# Design review: a minibinder for an Alloprevotella flavin reductase like domain-containing protein

Target sequence: MNKTFKRMDLSLVGREDPFQAIGHEWLLITAGTPTHYNMMTASWGMLGILWNKPVATIFIRPERYTHDFVEATDRLTLSLLGDHREAYKICGSKSGRDLDKTAAAGLHPATLPDDLVTFAEARLVLVCRKLYKSTLRADEFIDAQPYDRHYSPKEGNLHDVYVCEIEAVYAPEGDA

Starting binder: QSEEDIDEEMLMEILQMALDRLSQNGKLTAEEKDEIENMIMDYMQSHGEDNELAEMLWEYLSEQ

Co-folded model of the target and the binder:
């Protein structure tokens, strides 16, 4: 059963409260093509304006399987699934290296223009193009507490930070 | 050893919070459950995948 998505006015993103949509509903970060993609849950992120563009900022540990997919592509999708907490839990805790997370999460992949991937369960999808990448640096934490809590002493690499232009917004149109 | 123990300590604090609220009220409210699940997901953002303790906590909370 295919779900179709309609391209919406970018102002629809401005109606979202990022503290609720990201911090409480969460996101799926998805990168790749319909035949070779991966996704992960993110509960961190930012929506705003930078370089006179609407941007989304996302954080991905280099150790995450999805990191490989994000590095290999110019664009990615951010999907808001609404009330699909179990899907978010699976996509945030399990590795796609050894598991078909889409199937395990009960999600149904959907394709957007330019072979971008989202899921039929999404209530809102942001198409994002990478503009800038940096890696958080331990010696640049002005307050040590976030570093000590999330990274110190042996938590692996710090997150890569991607600033992405939001190029398009899609919402479900209805059953096909 | 100490570093792995410290990491599990964060998850054990979350578990203790959930147990304290259950002992006080016999049940978690929807809002309390959401708060605790957010704390577990926040932990997962900066930690490795396939963490057995975190997955056990989420399954436990799903049953509450």
């Amino acid at each position: 059963m295919n779900k179709t998505f309609k391209r919406m006015d970018l102002s629809l993103v401005g109606r979202e409260d990022p503290f609720q949509a990201i911090g409480h509903e969460w996101l799926l970060i998805t990168a790749g093509t319909p035949t070779h993609y991966n996704m992960m849950t993110a509960s961190w992120g930012m929506l705003g304006i930078l370089w006179n563009k609407p941007v989304a900022t996302i954080f991905i540990r280099p150790e995450r399987y999805t990191h490989d997919f994000v590095e290999a592509t110019d664009r990615l999708t951010l999907s808001l699934l609404g009330d699909h907490r179990e899907a978010y839990k699976i996509c945030g805790s399990k590795s796609g290296r050894d598991l078909d997370k889409t199937a395990a999460a009960g999600l149904h992949p959907a394709t957007l223009p330019d072979d971008l991937v989202t899921f039929a369960e999404a209530r809102l999808v942001l198409v994002c193009r990478k503009l800038y990448k940096s890696t958080l640096r331990a010696d640049e934490f002005i307050d040590a507490q976030p570093y000590d809590r999330h990274y110190s002493p042996k938590e692996g690499n710090l997150h890569d930070v991607y600033v992405c232009e939001i190029e398009a917004v899609y919402a479900p149109e209805g059953d096909a | 050893q100490s570093e792995e123990d410290i990491d599990e300590e964060m998850l054990m604090e979350i578990l203790q919070m959930a147990l304290d609220r259950l002992s006080q009220n016999g049940k978690l409210t929807a809002e309390e459950k959401d708060e605790i699940e957010n704390m577990i997901m926040d932990y997962m953002q900066s930690h490795g995948e396939d963490n057995e303790l975190a997955e056990m906590l989420w399954e436990y909370l799903s049953e509450q």

All structures and binding outcomes here were computed by a model, and none was measured.

1. N38→K, Q45→N and D50→S were predicted to make the binder bind far worse than the starting design, the first incumbent. The variant could not be placed reliably. Originally, helix 2 residue N38 hydrogen-bonded to target H24 and W26, its neighbour Q45 reached the target backbone at T41 and S43, and loop residue D50 paired backbones with target S93. The shorter N45 may have lacked that reach, but the mutations were not separated.

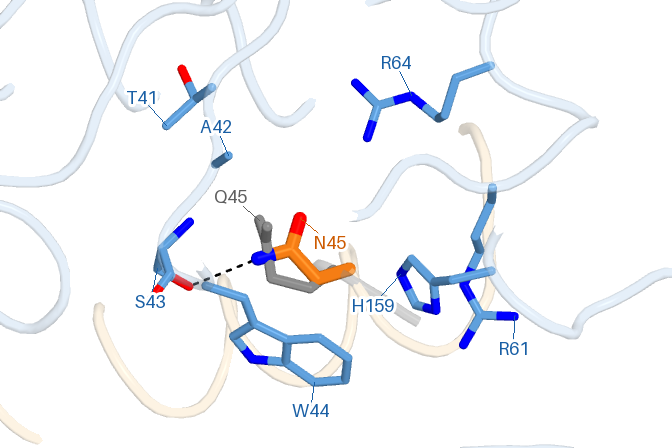
Q45→N near target T41, A42, S43 and W44, with the old side chain gray, the new one orange and target residues blue. These views use one predicted model apiece and draw its polar contacts as dashes; the description keeps to bonds found in a majority of the models.

2. E37→V, M44→I and E55→F sharply weakened predicted affinity. On helix 2, V37 gave up salt bridges to target R85 and K89 and rested against target W26, while I44 kept methionine's contacts. On helix 3, F55 traded a salt bridge to target K94 for nonpolar contact. Binder D34 also lost its bonds to target H24 and R85. Removing acids from a basic surface was a plausible cause.

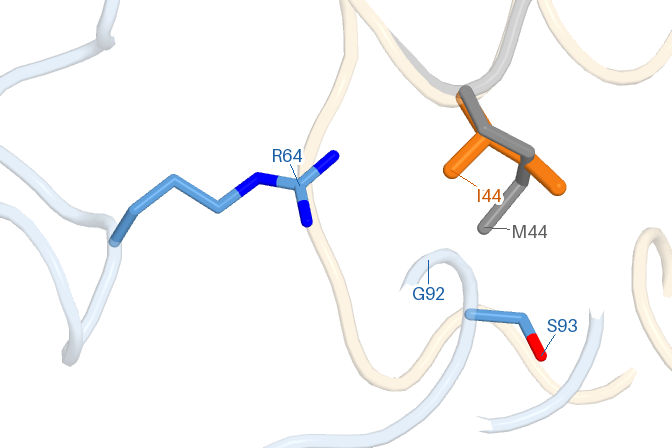
M44→I beside target R64, G92 and S93.

3. With D34→T, N38→T and Q45→V, modelled binding was far down on the incumbent, and no dependable pose emerged. On helix 2, threonine could not replace D34's salt bridge to target R85, and valine had no amide to reproduce Q45's hydrogen bonds to the target backbone. Either loss could have mattered.

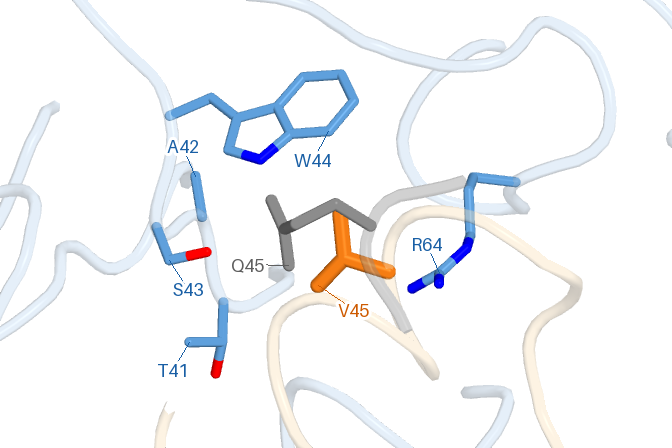
Q45→V, laid onto the earlier pose, near target T41, A42, S43 and W44.

4. Against the incumbent, M44→F and W58→F were predicted to give a better binder, and both were carried forward. F44 kept its backbone hydrogen bond to target R64 and covered target G92 as well as S93. On helix 3, F58 stayed against target K89, gaining a backbone hydrogen bond to it and contact with S93. Flat rings probably suited the backbone exposed around this glycine, though neither mutation was tested alone.

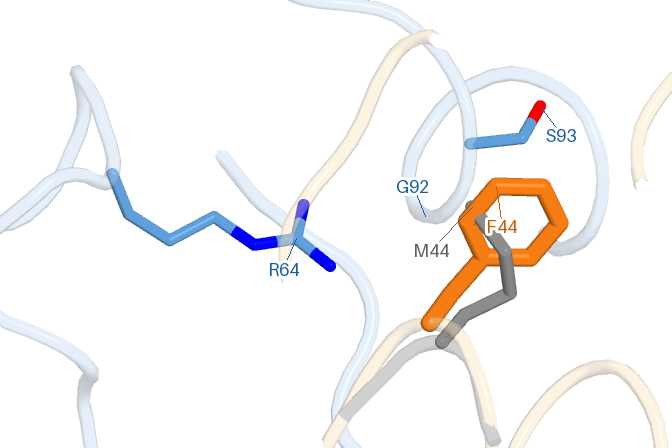
M44→F beside target R64, G92 and S93.

5. The variant with E3→F, G48→A and E49→A was predicted to bind about as well as the incumbent, which stayed. Near the binder's N terminus, F3 lost a salt bridge to target K154. In the loop after helix 2, A48 made no lasting contact, and A49 lost salt bridges to target R64 and R97 while still touching target K94 and S95. Those charge pairs appeared dispensable in this combination, perhaps because water competed for them.

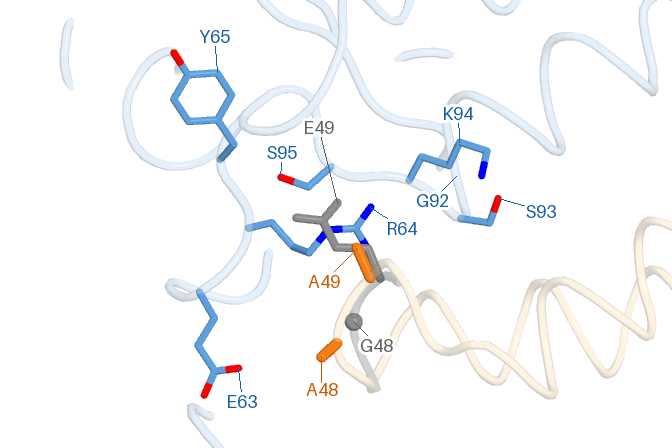
E49→A and G48→A near target R64, K94 and S95.

6. D34→N, M41→Y and F44→R made the binder bind far worse in the prediction, leaving its placement uncertain. N34 removed the charge facing target R85. Y41 put a bulky polar ring where methionine had fitted among target W26, T41 and G92, and R44 brought positive charge close to target R64. Any of these helix 2 changes could have disrupted the fit.

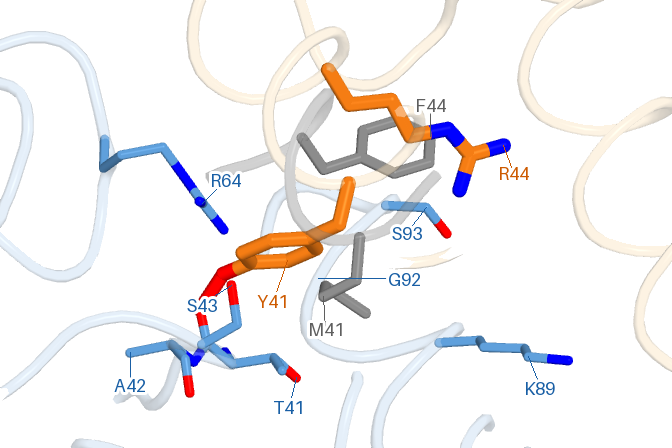
M41→Y and F44→R near target T41, R64, K89, G92 and S93.

7. E37→Q and E49→D greatly reduced predicted affinity, and the model found no convincing pose. Q37 kept glutamate's length but lacked the charge for target R85 and K89, whereas D49 kept the charge with less reach toward target R64 and R97. Since alanine had been tolerated at binder position 49, suspicion fell on Q37, although aspartate could have caused problems of its own.

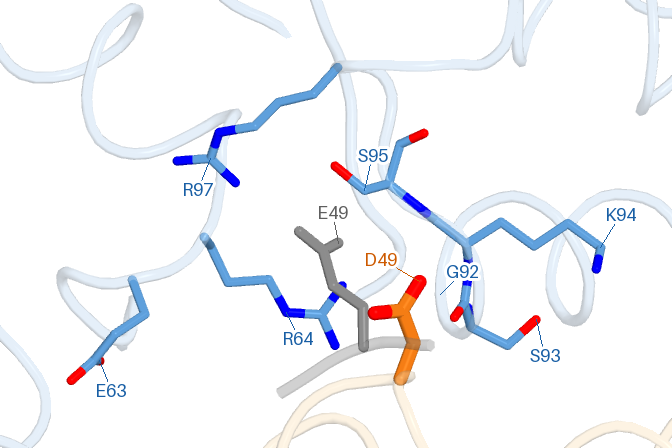
E49→D, laid onto the earlier pose, near target R64, K94, S95 and R97.

8. With I6→L, N38→T and D42→N, predicted binding was up on the incumbent, and all three were adopted. On helix 1, L6 touched target S152 as isoleucine had. On helix 2, T38 gave up a hydrogen bond to target W26 and only grazed the surface, while N42 hydrogen-bonded to target S43 instead of W44. Binder E59 gained a salt bridge to target K94. These exchanges did not clearly explain the gain, but they suggested T38 had not been the main liability in step 3.

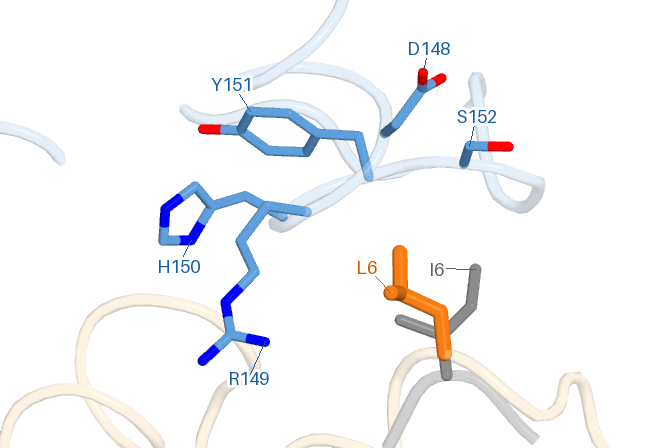
I6→L near target R149, H150, Y151 and S152.

9. Relative to the new incumbent, Q1→M, M10→I and L19→Q were predicted to leave a poorer binder. Binder positions 1 and 19 had no stable target contact before or after, and I10 still lay against target R149. Helix 3 lost bonds to target E86, K89 and K94. Branched isoleucine may have fitted less well than methionine, or Q19 may have unsettled helix 1, but the contacts did not settle this.

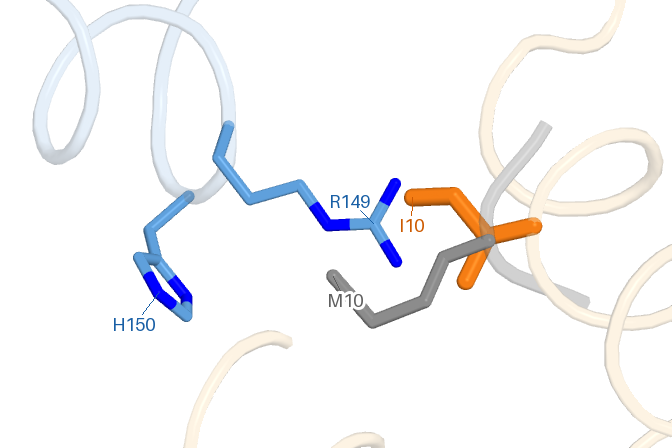
M10→I beside target R149 and H150.

10. The variant with L6→K, E37→D and D50→N was a weaker binder in the model. K6 shifted from target S152 to P153. The shorter D37 kept its salt bridge to target K89 but lost the one to R85. N50 replaced a like-charge approach to target D98 with a hydrogen bond. That exchange looked favorable, making binder positions 6 and 37 the likelier sources of the decline.

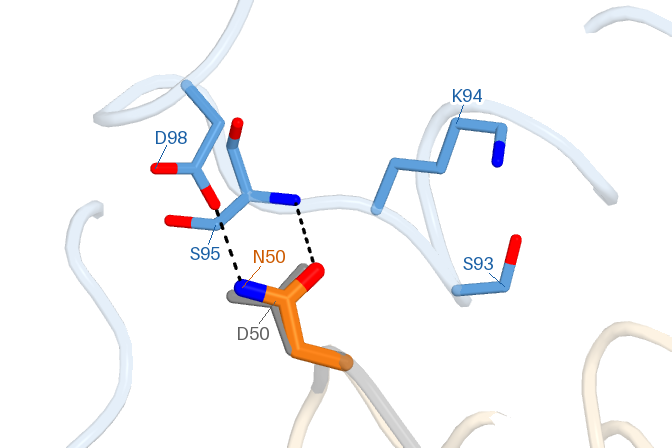
D50→N near target S93, K94, S95 and D98.

11. M10→I, L53→E and M56→A were expected to make the binder bind worse. This time I10 only brushed target R149, and the same helix 3 bonds disappeared as in step 9. Binder positions 53 and 56 stayed clear of the target, though losing their hydrophobic side chains could have loosened the binder's fold. I10 was common to both declines but was never isolated.

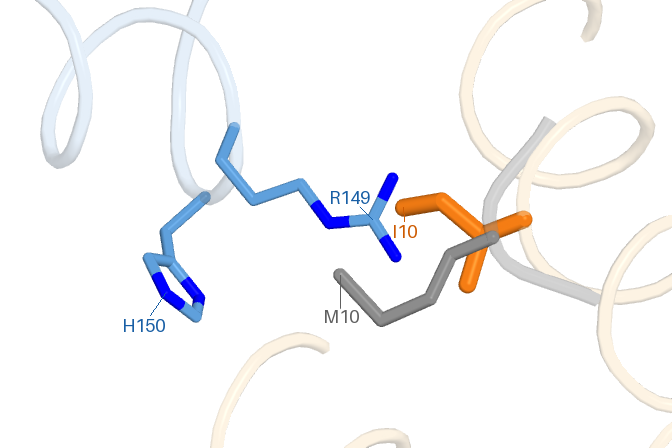
M10→I beside target R149 and H150.

12. Y43→F, H47→F and L61→I left predicted affinity about level, and none was kept. At the end of helix 2, F47 settled against target H150, which histidine had only skimmed. Binder F43 and I61 made no lasting target contact. The helix 3 bonds to target E86, K89 and K94 vanished again, so their loss alone was a poor explanation for steps 9 and 11.

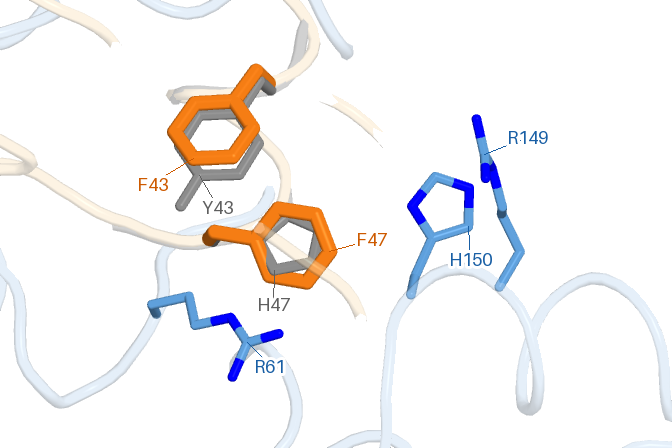
H47→F and Y43→F near target R61, R149 and H150.

13. With Q1→M and S2→T, computed binding was essentially flat, and the incumbent stood. Both N-terminal positions remained off the interface, and a new salt bridge from binder E8 to target K154 brought no evident benefit.

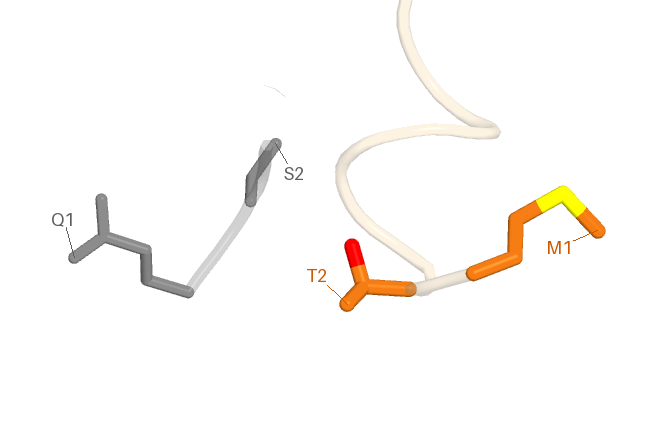
Q1→M and S2→T, with the old binder laid onto the new pose and no target residue near enough to draw.

14. Against the incumbent, S2→T and I40→V were predicted to leave binding roughly unchanged, and were not adopted. Neither binder position engaged the target, so a methyl group added at the terminus and another removed from helix 2 seemed to matter little. The salt bridge from binder E59 to target K94 lapsed without apparent cost.

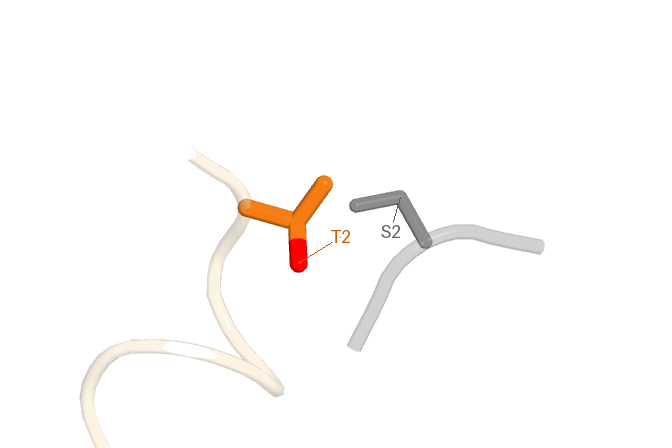
S2→T, with the old binder laid onto the new pose and no target residue near enough to draw.

15. The variant with M41→F, S46→Q and D50→N was predicted to be a far weaker binder, with no trustworthy pose. Binder M41 had nestled among target W26, T41, K89 and G92, and S46 had fitted against target W44 while hydrogen-bonding to R61 and H150. A rigid ring or a longer side chain may have crowded these sites. Both aromatic replacements of M41 had now accompanied large losses.

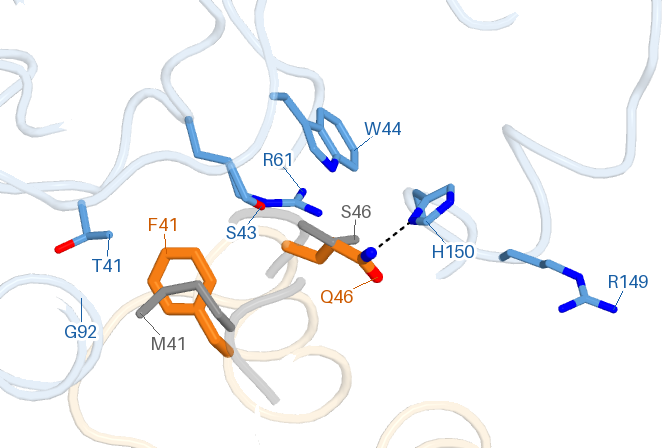
M41→F and S46→Q near target T41, W44, R61, G92 and H150.

16. M10→Q and S46→D were predicted to make the binder bind worse. The polar Q10 lost contact with target R149. D46 retained serine's contacts and added a salt bridge to target R61. The lost helix 1 contact may have outweighed that gain, or confining a charge beside target W44 may itself have been costly.

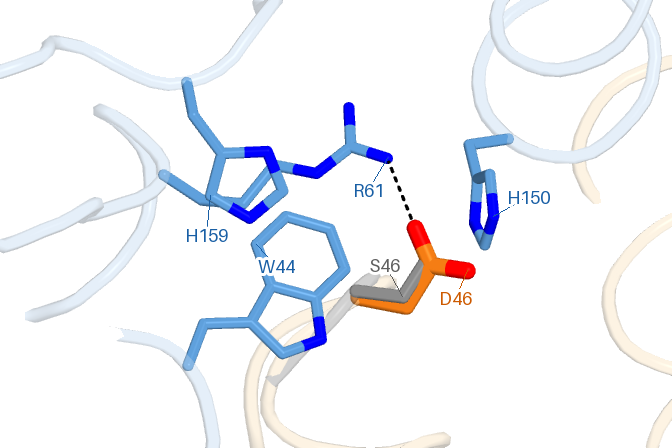
S46→D near target W44, R61, H150 and H159.

17. H47→F and D50→N left predicted affinity much as it was, and neither was retained. Binder F47 again lay against target H150, and N50 hydrogen-bonded to target D98 while preserving its backbone pairing with S93. With F47 also tolerated in step 12, this suggested that N50 had not driven the losses in steps 10 and 15.

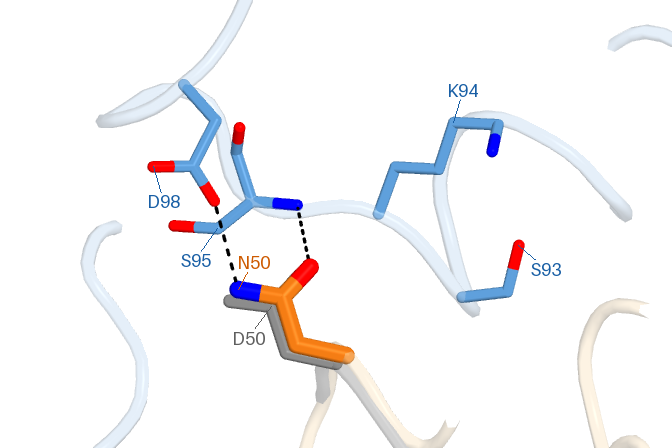
D50→N near target S93, K94, S95 and D98.

The best design came from step 8 and carried I6→L, N38→T, D42→N, M44→F and W58→F. It was predicted to bind far better than the start, with a confidently modelled interface.

Final binder: QSEEDLDEEMLMEILQMALDRLSQNGKLTAEEKDEIETMIMNYFQSHGEDNELAEMLFEYLSEQ

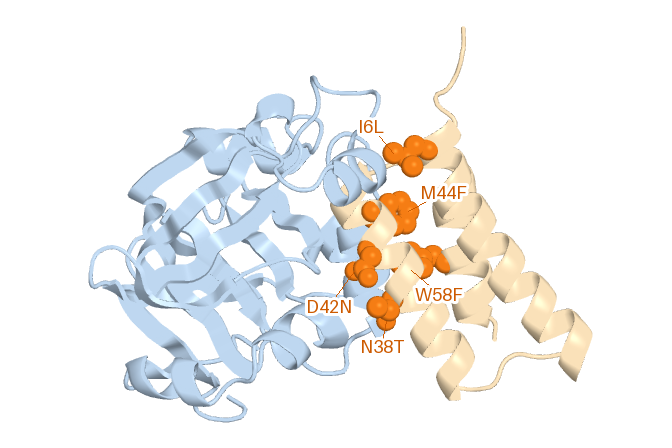
The final complex, with the target pale blue, the binder pale orange and side chains differing from the start as orange spheres.

The predictions favored an interface centred on binder helix 2, although mutations always came in groups and individual preferences remained inferences. They favored acids at D34 and E37 facing target R85 and K89, with glutamate's full reach at 37. They also favored flexible M41 between target W26 and G92, Q45 reaching the target backbone around S43, and small S46 beside target R61 and H150. The improving sets paired F44 with F58 around target S93, and combined L6 with the neutral polar T38 and N42. On helix 1, methionine was preferred at 10, against target R149.

The changes to avoid, on these predictions, were neutralizing D34 or E37, shortening E37 or Q45, placing rings at 41 or positive charge at 44, enlarging S46, and making the binder's hydrophobic helix positions polar. The N terminus and positions 47 to 50 tolerated several substitutions, but extra contacts there brought no predicted gain.